# Reading a nanobody interface with a Burkholderiales ATPase, side chain by side chain

The starting design is a 121-residue nanobody with no settled position on its target: the modelling cannot place it with confidence. That target is an ATPase with chaperone activity from Burkholderiales, and the sequence used may be a single domain of it. None of these binders has been made or assayed, so every structure and binding effect here is a prediction.

Target sequence: MDGEDQQTEIPPSFLALYADARQRLREPLAVVRQRYELCEDLAQLLTGQALALSQGGSVGDQEVLQRCLAGLRSADSGLSGDEAGWTVQRLAELLGWGWIETGTRAD

Starting nanobody: EVQLVESGGGVVQPGGSLRLSCAASGFTIRFYFLYWYRQAAGIERELIARIYPSFTTEYVDSVKGRFTISRDNSENTMYLQMNSLRAEDTGLYYCAAKRFFAERREDAMYWGQGTLVTVSS

Residues are numbered sequentially along each chain, not by an antibody scheme. Each step modifies the incumbent, the best design so far, and its substitutions carry forward only if the variant ranks higher.

## Step 1: p.Lys98Leu

Binder Lys98, in the CDR3 loop, has no assignable target partner. The p.Lys98Leu change is predicted to hurt binding. Leucine replaces a charged, hydrogen-bonding tip with hydrocarbon, but the variant cannot be placed reliably either, so contacts offer no explanation.

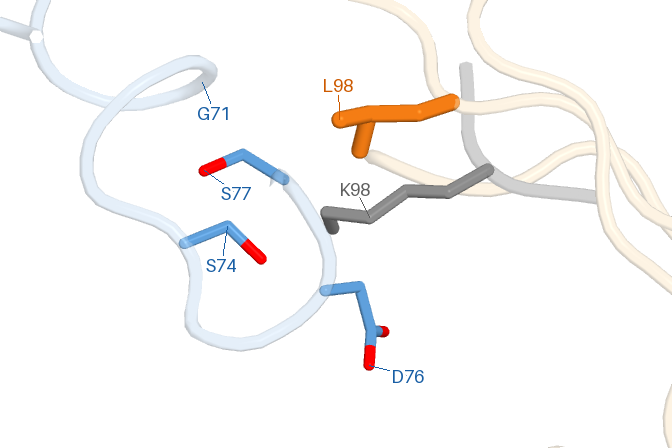
Binder p.Lys98Leu, with the old side chain in gray, the new one in orange, and target Gly71, Ser74, Asp76 and Ser77 in blue. Throughout, dashed lines are the polar contacts of just the one model drawn; the discussion ignores those that don't recur across predictions.

## Step 2: p.Glu58Lys

This substitution reverses the charge of binder Glu58 in CDR2, whose contacts are undefined. Against the incumbent, p.Glu58Lys is computed to be weaker. The position may prefer an acid to a base, though the pose remains too uncertain to show why.

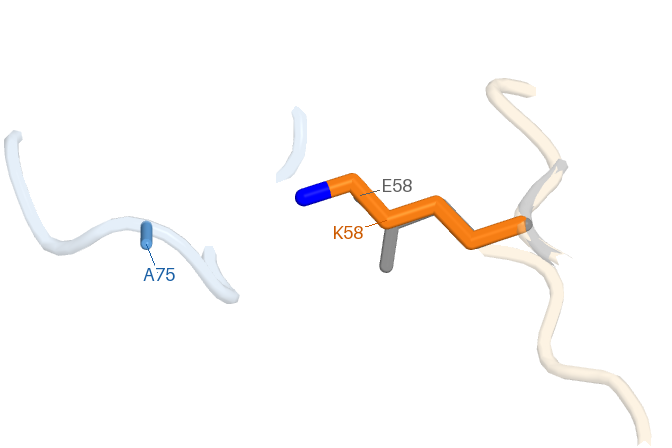
Binder p.Glu58Lys near target Ala75, with the old binder laid onto the new pose.

## Step 3: p.Tyr52Ile

Binder Tyr52, also in CDR2 and without known partners, becomes a branched aliphatic residue. The binder with p.Tyr52Ile is expected to bind less avidly than the incumbent. No dependable pose emerges, so the cost could lie in losing the ring, the hydroxyl or both.

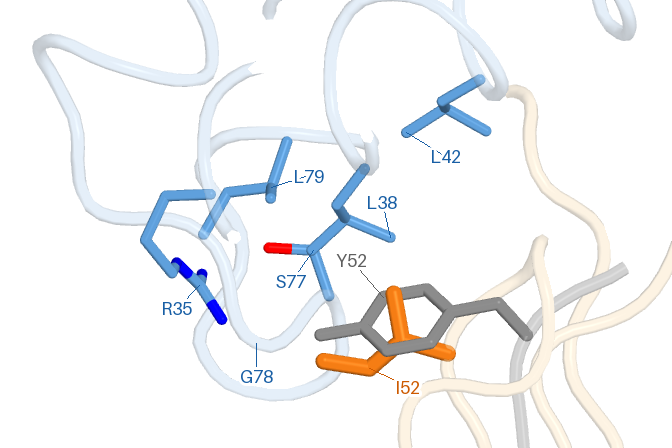
Binder p.Tyr52Ile with target Arg35, Leu38, Leu42, Ser77, Gly78 and Leu79.

## Step 4: p.Phe33Pro

Proline replaces binder Phe33 in CDR1, where contacts are likewise unresolved. The p.Phe33Pro variant is predicted to show weaker binding than the incumbent. Its placement is still uncertain, but proline restricts the backbone and removes an amide hydrogen, which might distort the loop.

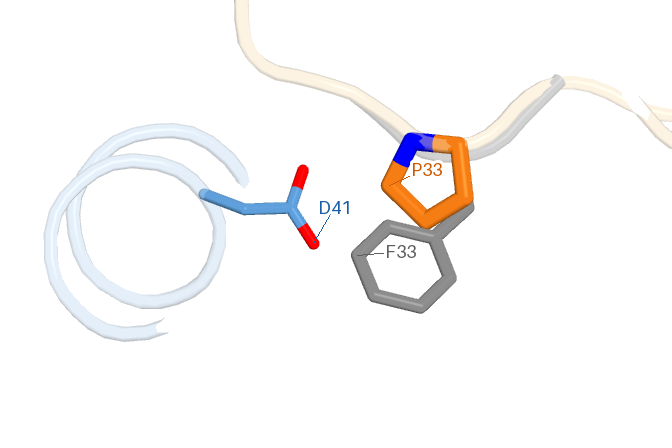
Binder p.Phe33Pro near target Asp41, with the old binder superimposed on the new pose.

## Step 5: p.Phe101Gly/p.Ala102Lys

Binder Phe101 and Ala102, CDR3 neighbors with no established contacts, change together. We flag p.Phe101Gly/p.Ala102Lys as looser than the incumbent in the prediction. The loop loses an aromatic ring and gains a positive charge, and without a trustworthy pose or separate variants, neither can take the blame.

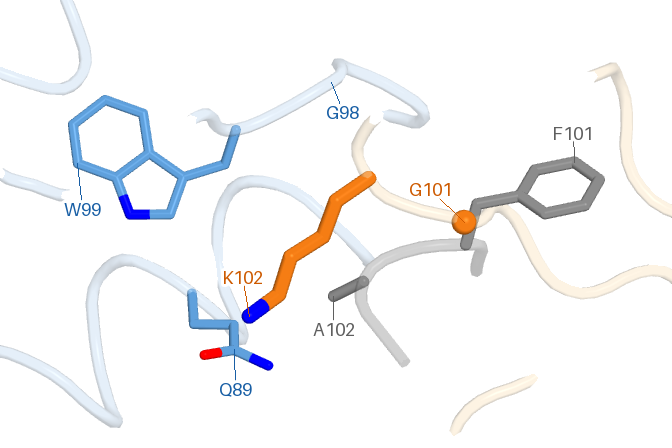
Binder p.Phe101Gly/p.Ala102Lys with target Gln89, Gly98 and Trp99, the old binder laid onto the new pose.

## Step 6: p.Arg99Asp

The incumbent is still the starting design, so binder Arg99 in CDR3 has no defined partner. The p.Arg99Asp change is predicted to help binding greatly, and the variant becomes the incumbent.

The nanobody now has an interface we can read, yet Asp99 itself makes no consistent contact with the target. The benefit is therefore probably indirect. An acid beside binder Lys98 might ease repulsion within CDR3 or favor a loop shape that fits the target.

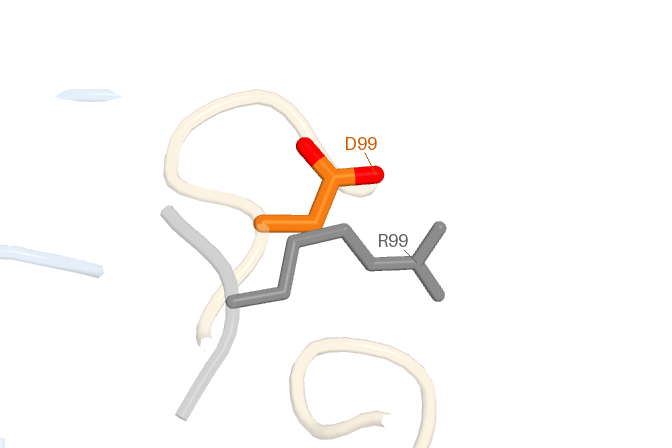
Binder p.Arg99Asp, with no target residue close enough to draw.

## Step 7: p.Phe31Gly

Binder Phe31 in CDR1 rests against Leu45 and Gln49 on a target helix. Compared with the incumbent, p.Phe31Gly is modelled as weaker. Glycine only grazes target Leu46 and Gln49. Binder Met109 picks up a contact with target Asp76, but in this background that apparently fails to make up for the surface the ring covered.

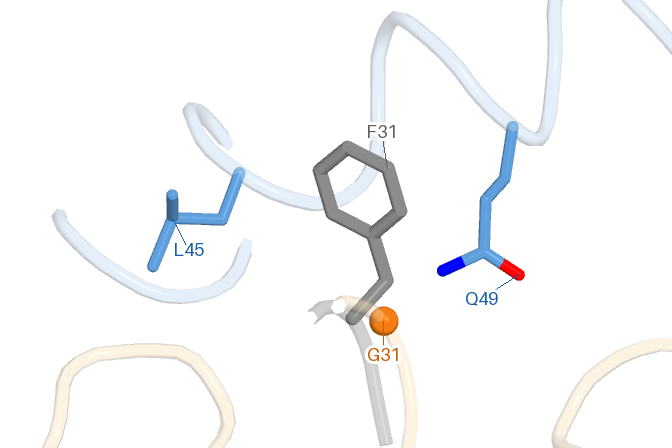
Binder p.Phe31Gly beside target Leu45 and Gln49.

## Step 8: p.Tyr52Phe

Binder Tyr52 lies against target Leu38, Leu42 and Leu79 and hydrogen-bonds to the backbone of target Ser77. With p.Tyr52Phe, the binder is expected to bind less avidly than the incumbent.

Phenylalanine contacts target Leu38, Gly78 and Leu79, but the hydrogen bond is gone. Since the two side chains differ only by a hydroxyl, this site seems to reward a ring that can both cover leucines and bond to the neighboring loop.

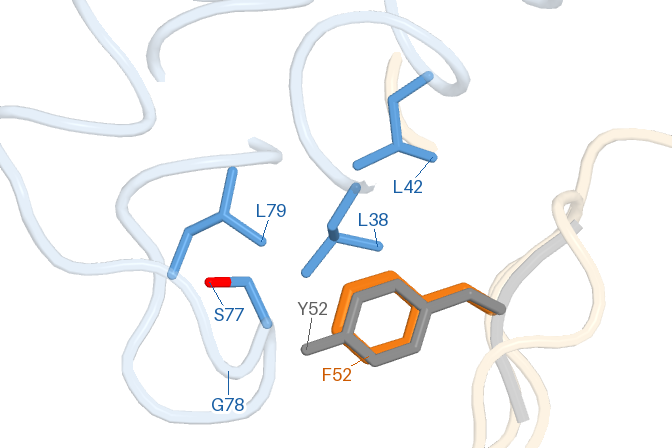
Binder p.Tyr52Phe among target Leu38, Leu42, Ser77, Gly78 and Leu79.

## Step 9: p.Glu58Gln

Binder Glu58 forms a salt bridge with target Arg35. The p.Glu58Gln variant is predicted to bind about on par with the incumbent, which stays. Glutamine keeps the shape without the charge and merely brushes target Arg35 and Gly78. The bridge appears to add little, as is common when water competes for both partners.

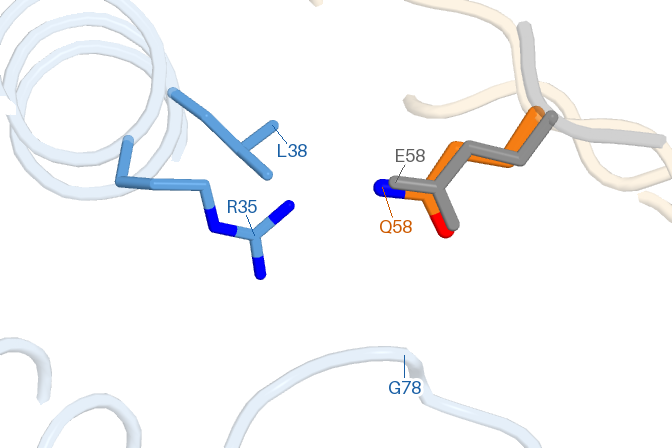
Binder p.Glu58Gln with target Arg35, Leu38 and Gly78.

## Step 10: p.Tyr35Gln/p.Phe101Asn

Binder Tyr35 in CDR1 leans on target Asp76 and hydrogen-bonds to its backbone. Binder Phe101 nestles among target Leu46, Gln49, Ala50, Leu53, Val64 and Cys68, while its backbone bonds to target Arg67. The prediction flags p.Tyr35Gln/p.Phe101Asn as far looser than the incumbent.

The nanobody no longer has a reliable placement. A small polar asparagine is probably a poor match for that largely hydrophobic pocket, but both aromatic rings go at once, so their shares cannot be separated.

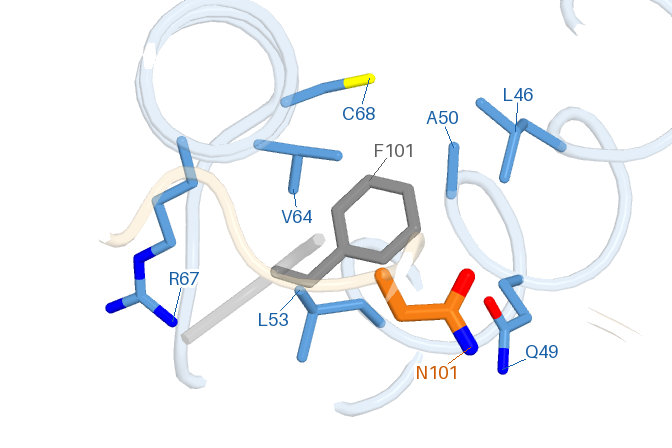
Binder p.Phe101Asn, laid onto the earlier design's pose, with target Leu46, Gln49, Ala50, Leu53, Val64, Arg67 and Cys68.

## Step 11: p.Arg50Tyr

Binder Arg50 in CDR2 runs along target Asp76 and Ser77 and hydrogen-bonds to the Asp76 backbone. The p.Arg50Tyr change is computed to hurt binding.

Tyrosine meets target Gly78 instead and makes no such bond. Binder Lys98 also loses its packing against target Gly71 and Asp76, although binder Phe100 gains a backbone-to-backbone bond with target Cys68. A flexible, positive hydrogen-bond donor likely suits this acidic loop better than a rigid ring.

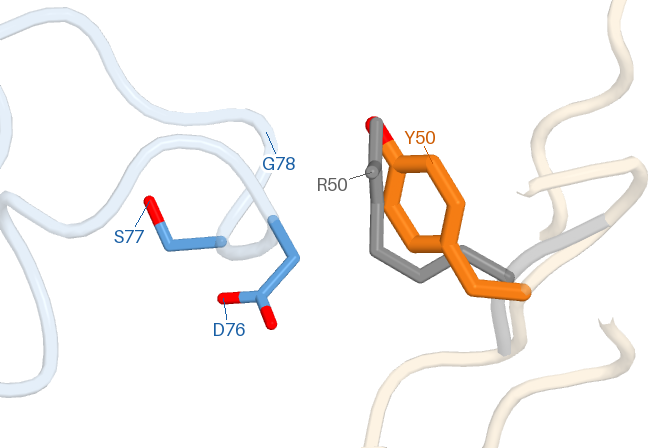
Binder p.Arg50Tyr beside target Asp76, Ser77 and Gly78.

## Step 12: p.Tyr52Phe/p.Lys98Val

Binder Tyr52 links the target's leucine patch to the Ser77 backbone. Binder Lys98 lies against target Gly71 and Asp76, hydrogen-bonds to Ser74 and the Gly71 backbone, and forms a salt bridge with Asp76. Against the incumbent, p.Tyr52Phe/p.Lys98Val is predicted to be weaker.

Phe52 keeps the leucine contacts without the hydrogen bond, and the short Val98 has no lasting hold on the target. New contacts from binder Tyr37 to target Asp76 and binder Arg50 to target Gly78 apparently do not compensate. Because p.Tyr52Phe is unfavorable alone, valine's own cost is uncertain.

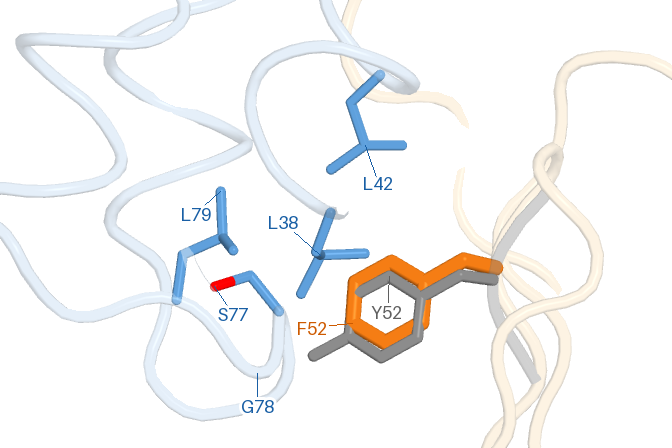
Binder p.Tyr52Phe with target Leu38, Leu42, Ser77, Gly78 and Leu79.

## Step 13: p.Tyr35Gln/p.Arg105Tyr

Binder Tyr35 holds the backbone of target Asp76, and binder Arg105 in CDR3 rests on target Ala70. The binder with p.Tyr35Gln/p.Arg105Tyr is expected to bind less avidly than the incumbent.

Tyr105 preserves the Ala70 contact, while Gln35 scarcely reaches Asp76. Binder Lys98 loses its packing and shifts its backbone partner from target Gly71 to Ala75. Binder Tyr37 and Phe100 gain hydrogen bonds to target Asp76 and Cys68, respectively. Losing Tyr35 is the more visible cause, though neither substitution is isolated.

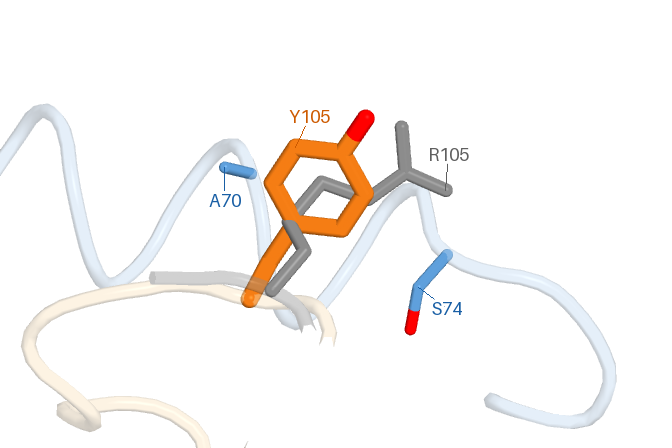
Binder p.Arg105Tyr near target Ala70 and Ser74.

## Step 14: p.Phe101Leu

Binder Phe101 occupies the helical pocket that includes target Leu46, Leu53, Val64 and Cys68. The p.Phe101Leu variant is predicted to bind roughly on par with the incumbent, so phenylalanine stays.

Leucine covers less, touching target Gln49, Leu53 and Cys68, while binder Met109 meets target Asp76. Hydrophobic bulk may matter more here than aromaticity, which would also fit the poorer paired variants carrying glycine or asparagine.

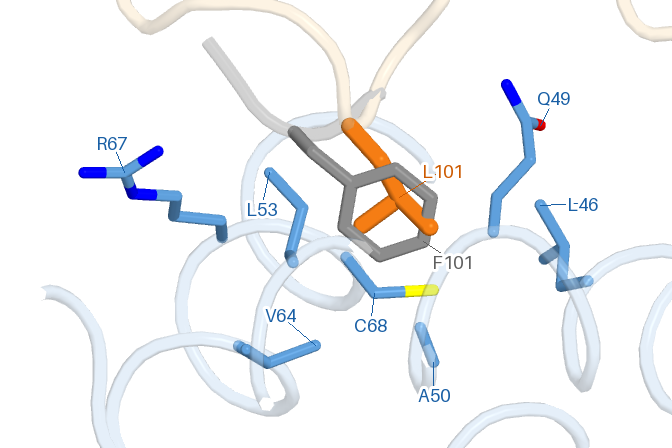
Binder p.Phe101Leu among target Leu46, Gln49, Ala50, Leu53, Val64, Arg67 and Cys68.

## Step 15: p.Ala102Gln

Binder Ala102 makes only glancing contact with target Arg67. We flag p.Ala102Gln as probably indistinguishable from the incumbent in predicted binding, and it is not kept.

The Gln102 backbone bonds to Arg67, but binder Phe101 gives up the equivalent bond. Binder Thr56 and Met109 gain contacts with target Leu38 and Asp76, respectively, while binder Lys98 loses some of its own. These exchanges seem to cancel.

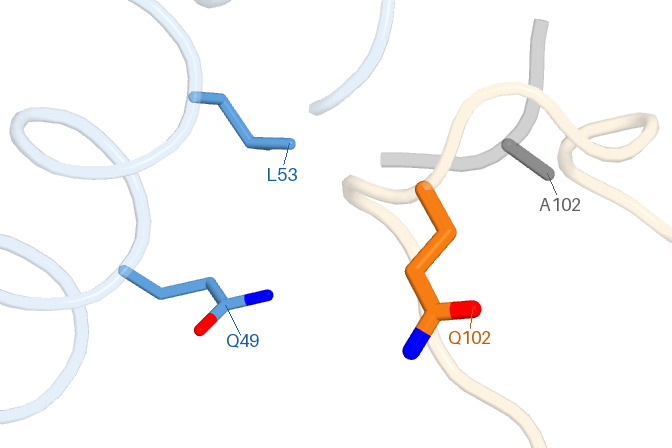
Binder p.Ala102Gln with target Gln49 and Leu53.

## Step 16: p.Ala102Tyr

The same binder alanine, at the fringe of target Arg67, becomes a large aromatic residue. The p.Ala102Tyr change is modelled as hurting binding. Tyrosine still only skims Arg67. Binder Met109 reaches target Asp76, and binder Lys98 stops lying against target Gly71. The ring may disturb CDR3 while adding no useful surface, but the contacts give no firm explanation.

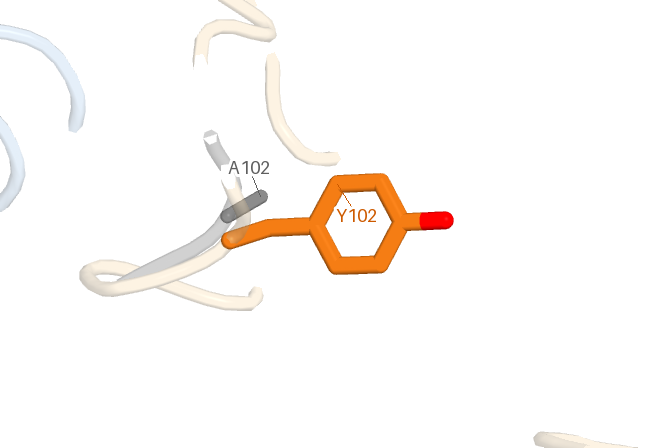
Binder p.Ala102Tyr, with no target residue near enough to show.

## Step 17: p.Tyr35Gln/p.Ala102Asp

Binder Tyr35 bonds to the target's Asp76 backbone, and binder Ala102 lightly touches target Arg67. Compared with the incumbent, p.Tyr35Gln/p.Ala102Asp is computed to be far weaker.

Both new residues only brush those partners. Hydrogen bonds from binder Lys98 to target Gly71 and binder Phe101 to target Arg67 disappear, and Asp102 forms no salt bridge with that arginine. The drop exceeds that of step 13, which shares p.Tyr35Gln, hinting that aspartate adds a penalty in this pairing.

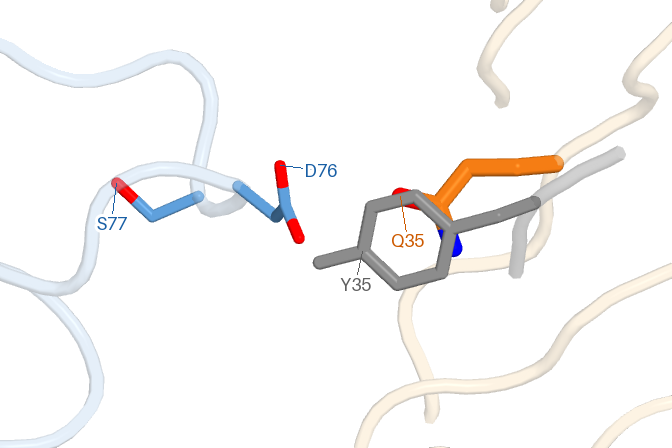
Binder p.Tyr35Gln beside target Asp76 and Ser77.

## Step 18: p.Phe31Gly/p.Phe100Leu

Binder Phe31 covers target Leu45 and Gln49, and binder Phe100 in CDR3 sits against target Gly71 and Leu72. The binder with p.Phe31Gly/p.Phe100Leu is expected to bind more avidly than the incumbent, and both substitutions carry forward.

Gly31 again makes only faint contact, but Leu100 keeps Gly71 and Leu72 and adds target Leu46. Binder Thr56 meets target Leu38, while binder Lys98 loses its packing against Gly71. Since p.Phe31Gly alone is unfavorable on this same incumbent, the gain points to leucine, whose branched shape may fit better between the helices. Whether it needs the room left by glycine is unknown.

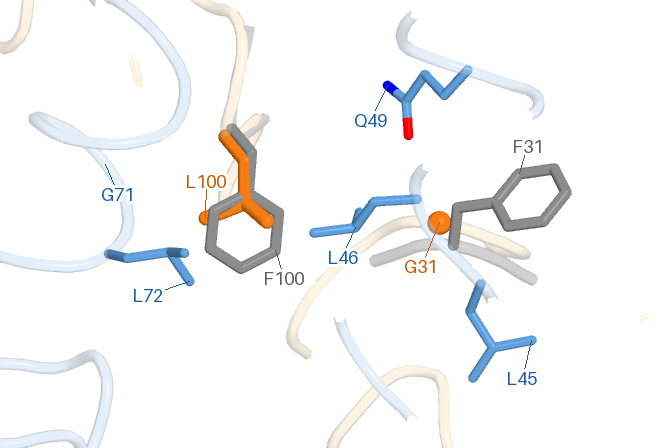
Binder p.Phe31Gly/p.Phe100Leu with target Leu45, Leu46, Gln49, Gly71 and Leu72.

## Step 19: p.Phe33Ile

Binder Phe33 touches target Leu42, Leu72 and Ser77. The p.Phe33Ile variant is predicted to show stronger binding than the incumbent and takes its place.

Isoleucine retains only Ser77, but the binder's framework now engages target Asp76, with Tyr37 hydrogen-bonding to it and Leu47 resting against it. Binder Lys98 trades the backbone of target Gly71 for that of Ala75 and loses its Asp76 packing, and binder Tyr52 lets go of Leu42. The smaller side chain may let the target's loop settle against the framework.

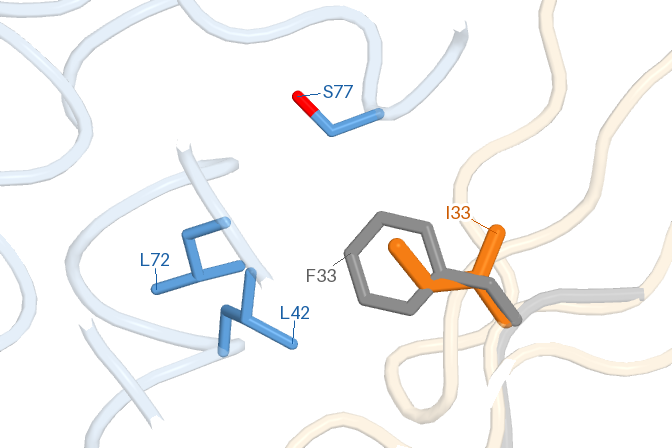
Binder p.Phe33Ile with target Leu42, Leu72 and Ser77.

## The top-ranked design

The best design carries p.Phe31Gly/p.Phe33Ile/p.Arg99Asp/p.Phe100Leu. It ranks far above the start, and its interface is predicted with confidence.

Final nanobody: EVQLVESGGGVVQPGGSLRLSCAASGFTIRGYILYWYRQAAGIERELIARIYPSFTTEYVDSVKGRFTISRDNSENTMYLQMNSLRAEDTGLYYCAAKDLFAERREDAMYWGQGTLVTVSS

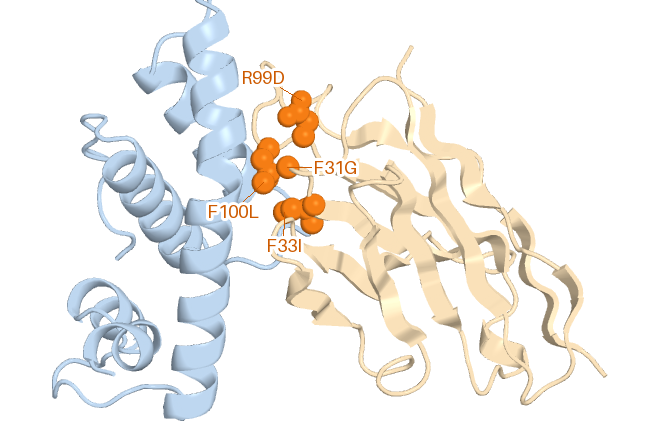
The whole final complex, with the target in pale blue, the binder in pale orange and side chains that differ from the start as orange spheres.

## What this target wants from a binder

On the target's helices, the predictions favor hydrophobic side chains from CDR3. Binder Leu100 spans target Leu46, Gly71 and Leu72, and binder position 101 takes phenylalanine or leucine against target Leu53 and Cys68. Glycine and asparagine at 101 look risky, though each appears only in a pair.

Along the target loop from Ser74 to Leu79, they favor hydrogen-bond donors. Binder Tyr35, Tyr37 and Arg50 converge on target Asp76, and binder Lys98 reaches target Ser74 and Ala75. Binder Tyr52 does best with its hydroxyl, bonding to the target's Ser77 backbone while covering nearby leucines. Every variant that replaces binder Tyr35, Arg50, Tyr52 or Lys98 ranks lower.

Elsewhere on the binder, the predictions strongly prefer aspartate to arginine at 99, despite its lack of direct contact, and prefer isoleucine to phenylalanine at 33. Glutamine is tolerated at 58 and 102. They argue against proline at 33, lysine at 58, tyrosine and perhaps charged residues at 102, and glycine at 31 unless leucine at 100 accompanies it.